Target, the SAM domain of mouse Kazrin: WTNQRVLKWVRDIDLKEYADNLTNSGVHGAVLVLEPTFNAEAMATALGIPSGKHILRRHLAEEMSTIF

Starting design, a 93-residue minibinder: SPTRRDLARAVVRSLVAEARRRGLPDIARTGENFLRGLAAGEDSETIFDALVDGMAPYTDELRPIKAALLRRHRGDEPVAKHIDLIFMFLIPN

Predicted starting complex, target first:
Amino acid sequence: WTNQRVLKWVRDIDLKEYADNLTNSGVHGAVLVLEPTFNAEAMATALGIPSGKHILRRHLAEEMSTIF
Amino acid sequence: SPTRRDLARAVVRSLVAEARRRGLPDIARTGENFLRGLAAGEDSETIFDALVDGMAPYTDELRPIKAALLRRHRGDEPVAKHIDLIFMFLIPN
Repeated sequence: WTNQRVLKWVRDIDLKEYADNLTNSGVHGAVLVLEPTFNAEAMATALGIPSGKHILRRHLAEEMSTIF
Repeated sequence: SPTRRDLARAVVRSLVAEARRRGLPDIARTGENFLRGLAAGEDSETIFDALVDGMAPYTDELRPIKAALLRRHRGDEPVAKHIDLIFMFLIPN
């Protein structure tokens, strides 16, 4: 199944340098679709985006809001 | 506000109804199996993988179904967004 689809989405929103971190994070497509507590902060952590990268974290949060 | 589980249920129920209207029983059954597993509290990764795997042969049929669902749920932004999210996995392109 399709960790590759989540990785494609990460690249499409210009976060490709963080995509490899997602492979080892335990994030699964089911988490995005079904997990009630999964949010942009959890995704940023899973991608390994440093907390100081405020613009990237805001961009991720904005992109995630288009699908929730 | 609806949870992601509530939205997924609504989307897959709508998908099953549309598949039935189109005479596509394999797609409908795959969606019904997901709904049954979700209601039973089965493992989320397991039931979602089964949904994606069961839909994999039907990409051509799923494209017009997605369009119909987006039309039917126009104006219901949370549902429409969840349609796009779920179909990101069901239609590989």

The site centred on the target's largely hydrophobic helical stretch G29 to L34, flanked by loop residues H28, E35, P36 and F38. It also took in W1, T2, R5, V6, K8 and W9 near the target's N-terminus and S65 to F68 at its C-terminus. The starting design met this surface with helices 1, 2, 3 and 5.

All structures and binding outcomes here were computed, not measured. Each variant was built on the incumbent, the best design up to that point, and compared with it. Below, residues belong to the binder unless marked as the target's.

The first variant was N93S, at the C-terminal residue, which had no lasting contact with the target. Predicted affinity was essentially unchanged, and the edit was not kept. The serine only grazed target R5, so one small polar group seemingly did as little as another here.

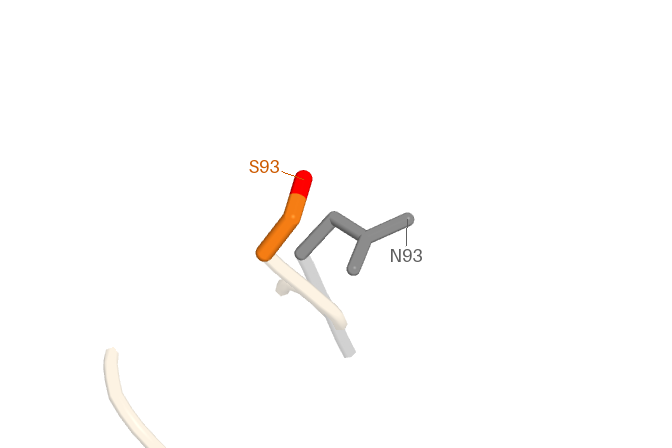
The N93S site, with no target residue close enough to draw; close-ups show the old side chain in gray, the new one in orange and target residues in blue. These views use one predicted model apiece and draw its polar contacts as dashes; the description keeps to bonds found in a majority of the models.

F48W+F89Y changed two aromatics. F48 in helix 3 lay against target G29, A30 and V33, and F89 in helix 5 against target T2, R5, V6, G29 and V33. The variant was predicted to bind worse and was dropped. It could not be placed reliably on the target. Larger, more polar rings may fit this surface poorly, but neither edit could be blamed alone.

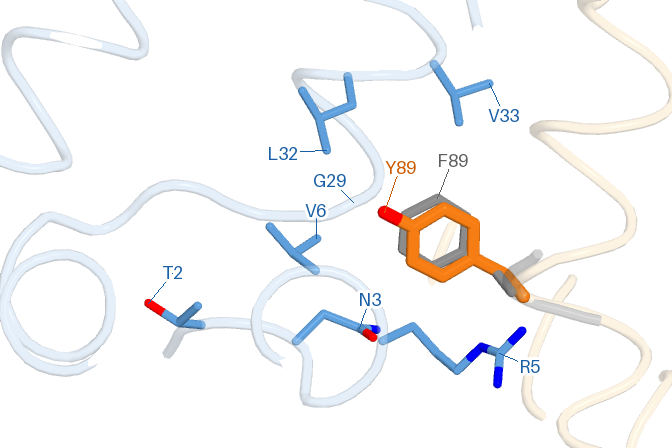
F89Y with target T2, N3, R5, V6, G29, L32 and V33.

In helix 2, F34L replaced a ring that rested on target L34. This was predicted to be tolerated, though it was not adopted. The leucine lost that contact, and M88 left target W9. In possible compensation, L38 reached target L34, S44 hydrogen-bonded to target E35, and R5 traded its contact with target L34 for a salt bridge to target E35.

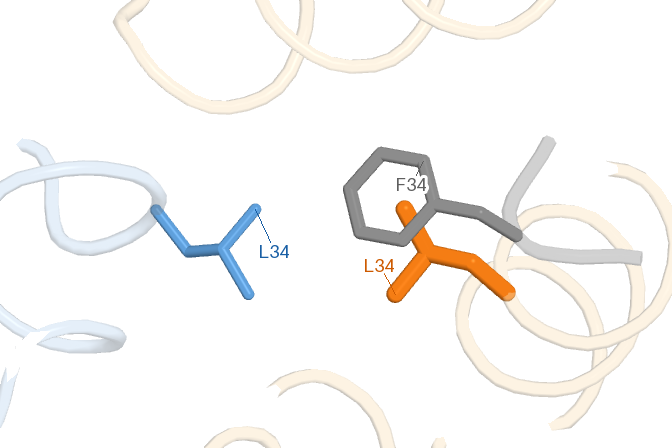
F34L beside target L34.

Next came R4K+D49E. R4 in helix 1 touched target V33, L34, F38 and F68 and hydrogen-bonded to the backbone of target E35 and F38. D49 in helix 3 touched target W1 and hydrogen-bonded to target H28. Predicted affinity increased, and this became the incumbent. K4 kept both backbone bonds and added one to target L32, while E49 stayed on target W1 but lost the bond to target H28. Lysine's compact ammonium group may suit a cluster of backbone carbonyls, although the pair was never separated to assign credit.

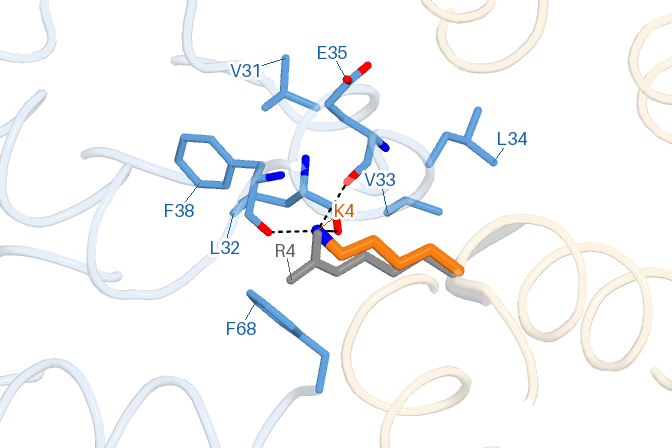
R4K among target V31, L32, V33, L34, E35, F38 and F68.

E45G+I86T altered the helix 3 residue lying against target H28 and a helix 5 residue lying against target V33. The pair was expected to hurt binding and was discarded. G45 only brushed target H28 and A30, and T86 hardly reached target V33. Either loss of packing could have been responsible, and glycine may also have loosened the helix.

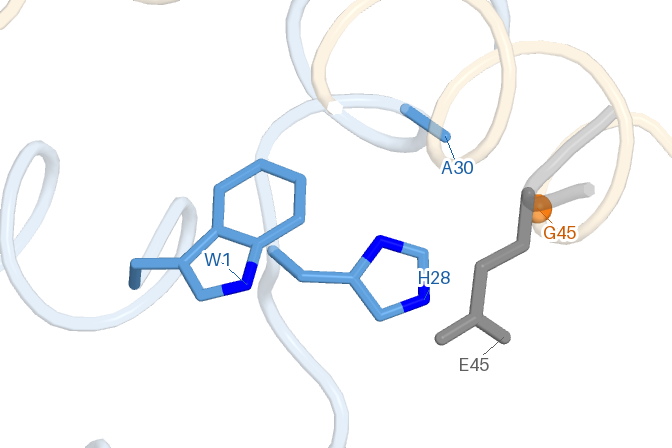
E45G near target W1, H28 and A30.

P78A changed a helix 5 proline that sat clear of the target. Predicted binding stayed about level, so the incumbent stood. Alanine made no persistent contact either, consistent with a position outside the interface.

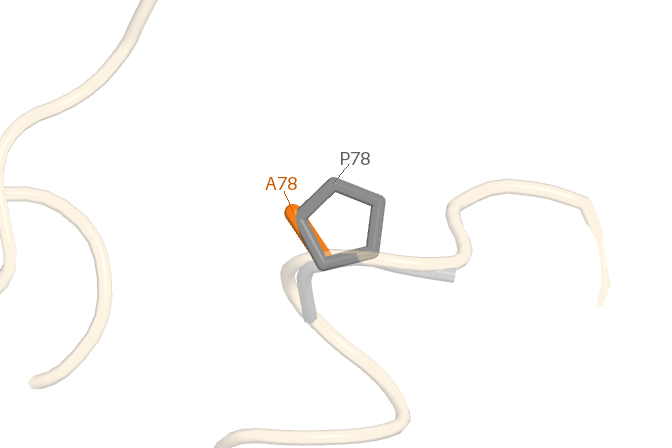
P78A, with no target residue near enough to draw.

I91F fell in the C-terminal loop, where the backbone of I91 hydrogen-bonded to target R5. The edit was predicted to be neutral and was left behind. Phenylalanine just skimmed target R5, suggesting that extra hydrophobic bulk had little to settle against.

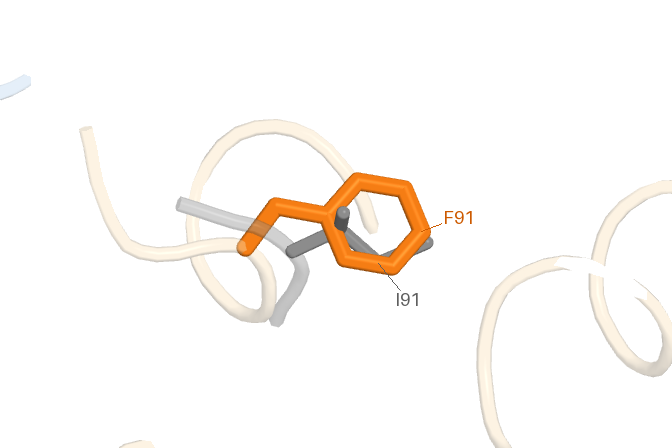
I91F, shown without target residues because none is close enough.

In helix 1, A8F replaced an alanine in light contact with target V33 and L34. It was predicted to be severely damaging and was rejected. No dependable bound arrangement emerged. The likely reading is that the light contact reflected a narrow gap, with room for a methyl group but not a ring.

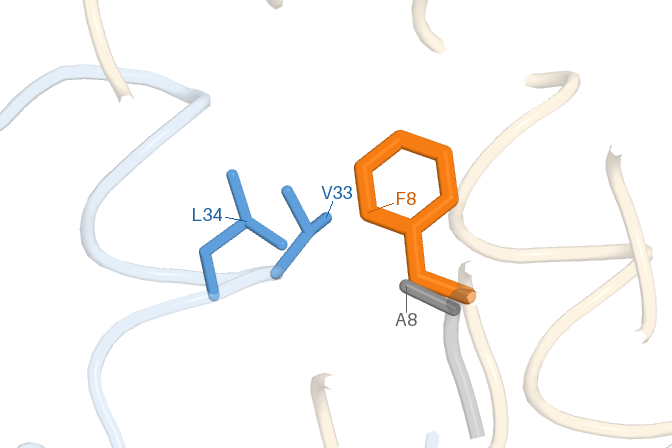
A8F next to target V33 and L34.

F48Y added a hydroxyl to the ring covering target G29, A30 and V33. Predicted affinity decreased, and phenylalanine stayed. Yet tyrosine kept those contacts and reached target T2, E49 hydrogen-bonded to the backbone of target T2, and P92 met target R5. The contacts did not explain the loss, though partly burying a hydroxyl could carry a cost.

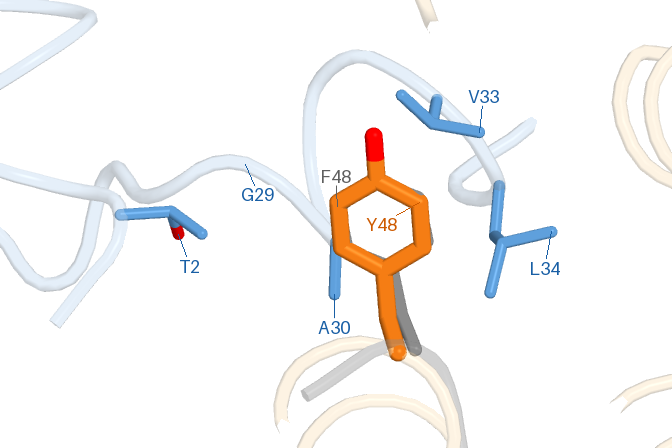
F48Y with target T2, G29, A30, V33 and L34.

F34I again replaced the ring resting on target L34. This variant was predicted to bind worse and was set aside. Isoleucine lost the contact, and although I47 reached target L34 and S44 bonded to target E35, V52, L85 and M88 came away from target T2, L32 and W9, respectively. Since leucine had been tolerated, the missing ring alone was an unlikely cause. Isoleucine's β-branch may have disturbed the packing of the helices.

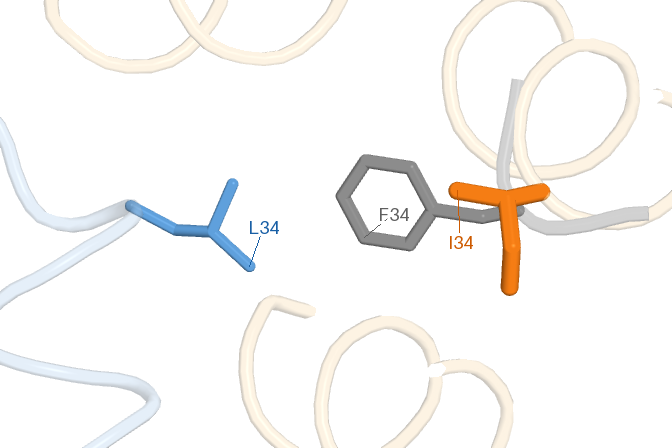
F34I beside target L34.

I91E put an acid at the loop position whose backbone bonded to target R5. It was predicted to be advantageous and was carried forward. E91 made no lasting contact with the target, so direct interactions did not account for the gain. Longer-range attraction to target R5 and K8 is one possibility, which would fit the lack of benefit from uncharged phenylalanine.

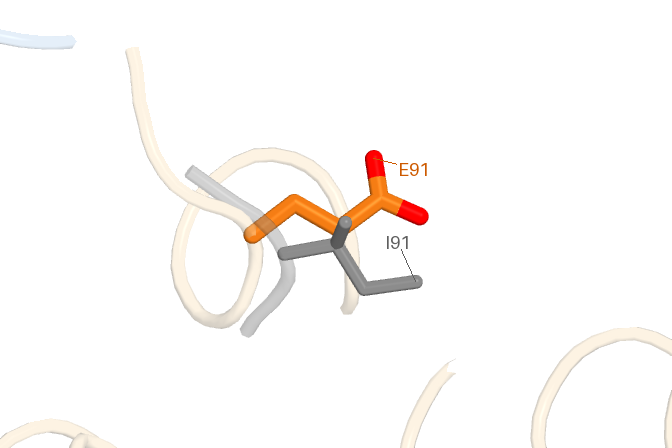
I91E, with no target residue within drawing range.

T59V+N93S combined a helix 4 position away from the target with the terminal asparagine, which by now hydrogen-bonded to target R5 and touched target K8. The pair was predicted to destabilize the complex and was not retained. V59 remained out of contact, and S93 only grazed those two target residues. N93S had been neutral earlier, so either the asparagine mattered more in this background or T59V carried its own cost.

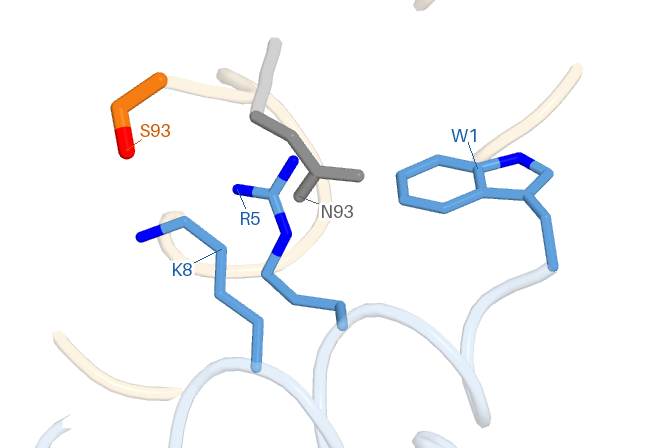
N93S near target W1, R5 and K8.

R5M+A8Q changed two helix 1 residues with only glancing contacts, R5 to target L34 and A8 to target V33 and L34. Predicted affinity fell steeply, and both edits were dropped. M5 still only brushed target L34. Q8 pressed against target V33 and L34, while H82 lost its hydrogen bond and packing with target V33, and L85 left target L32. As with A8F, bulk at position 8 may have pushed the partners apart, but R5M could also have contributed.

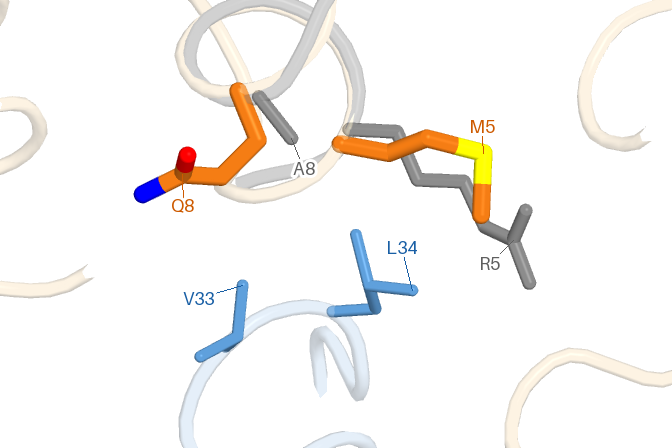
R5M+A8Q with target V33 and L34.

K4E reversed the charge of the residue bonded to the backbone of target L32, E35 and F38. The variant was predicted to bind far worse, so lysine remained. Its position on the target was uncertain. A carboxylate cannot donate hydrogen bonds to carbonyls as arginine and lysine can, and it would probably be repelled by target E35.

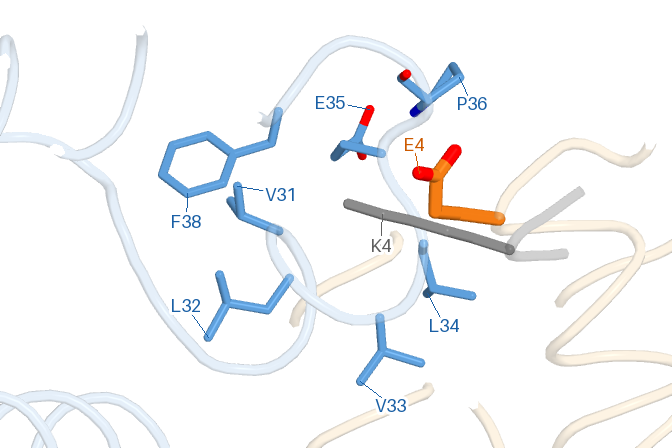
K4E among target V31, L32, V33, L34, E35, P36 and F38.

F48L swapped out the ring that now spanned target T2, G29, A30 and V33. This was expected to hurt binding badly and was discarded. Leucine reached only target G29 and A30. S44 gained target L34, but E49 and V52 lost target T2, and H82 no longer lay against target V33. Taken with F48Y, this suggested a need for a broad, flat, fully nonpolar side chain.

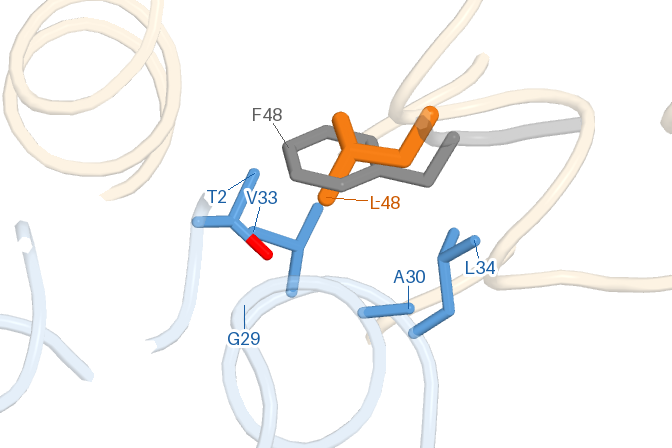
F48L with target T2, G29, A30, V33 and L34.

D84N removed a negative charge from a helix 5 position with no persistent target contact. It was predicted to stabilize the complex and became the incumbent. N84 also stayed out of contact, and K81 lost its hydrogen bond to the backbone of target F68, so the contacts left this gain unexplained.

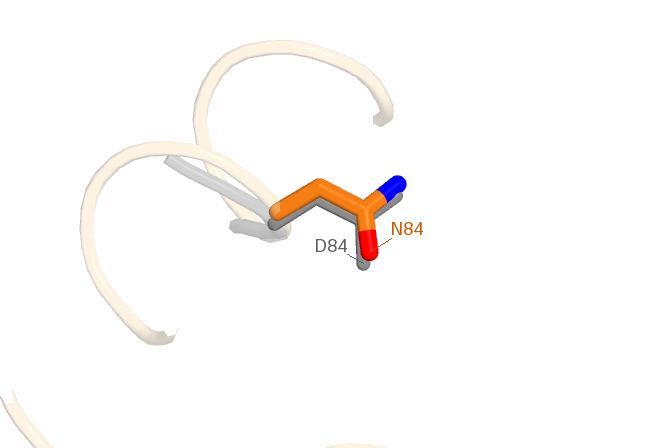
D84N, with no target residue close enough to show.

The best design overall was therefore R4K+D49E+D84N+I91E. It was predicted to bind far better than the start, with a confidently modelled interface.

Final sequence: SPTKRDLARAVVRSLVAEARRRGLPDIARTGENFLRGLAAGEDSETIFEALVDGMAPYTDELRPIKAALLRRHRGDEPVAKHINLIFMFLEPN

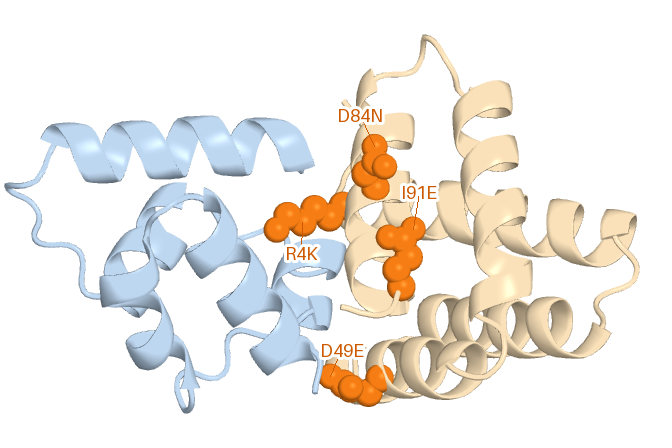
The whole final complex, with the target in pale blue, the binder in pale orange and side chains that differ from the start as orange spheres.

For this target, the predictions favored nonpolar cover around target V33, supplied by F48, L85, I86 and F89, with phenylalanine the best residue tried at 48. They also favored a positively charged hydrogen-bond donor at position 4, facing the backbone of target L32, E35 and F38. K81, H82 and M88 added hydrogen bonds to target S65, V33 and R5, respectively, though their importance was never tested directly.

Around that core, the predictions favored alanine at 8, phenylalanine or leucine at 34, asparagine at 84 and glutamate at 91, while glutamate at 49 helped or was tolerated alongside K4. They argued against an acid at 4, bulk at 8, isoleucine at 34, leucine or tyrosine at 48, and trimming 45 and 86 together.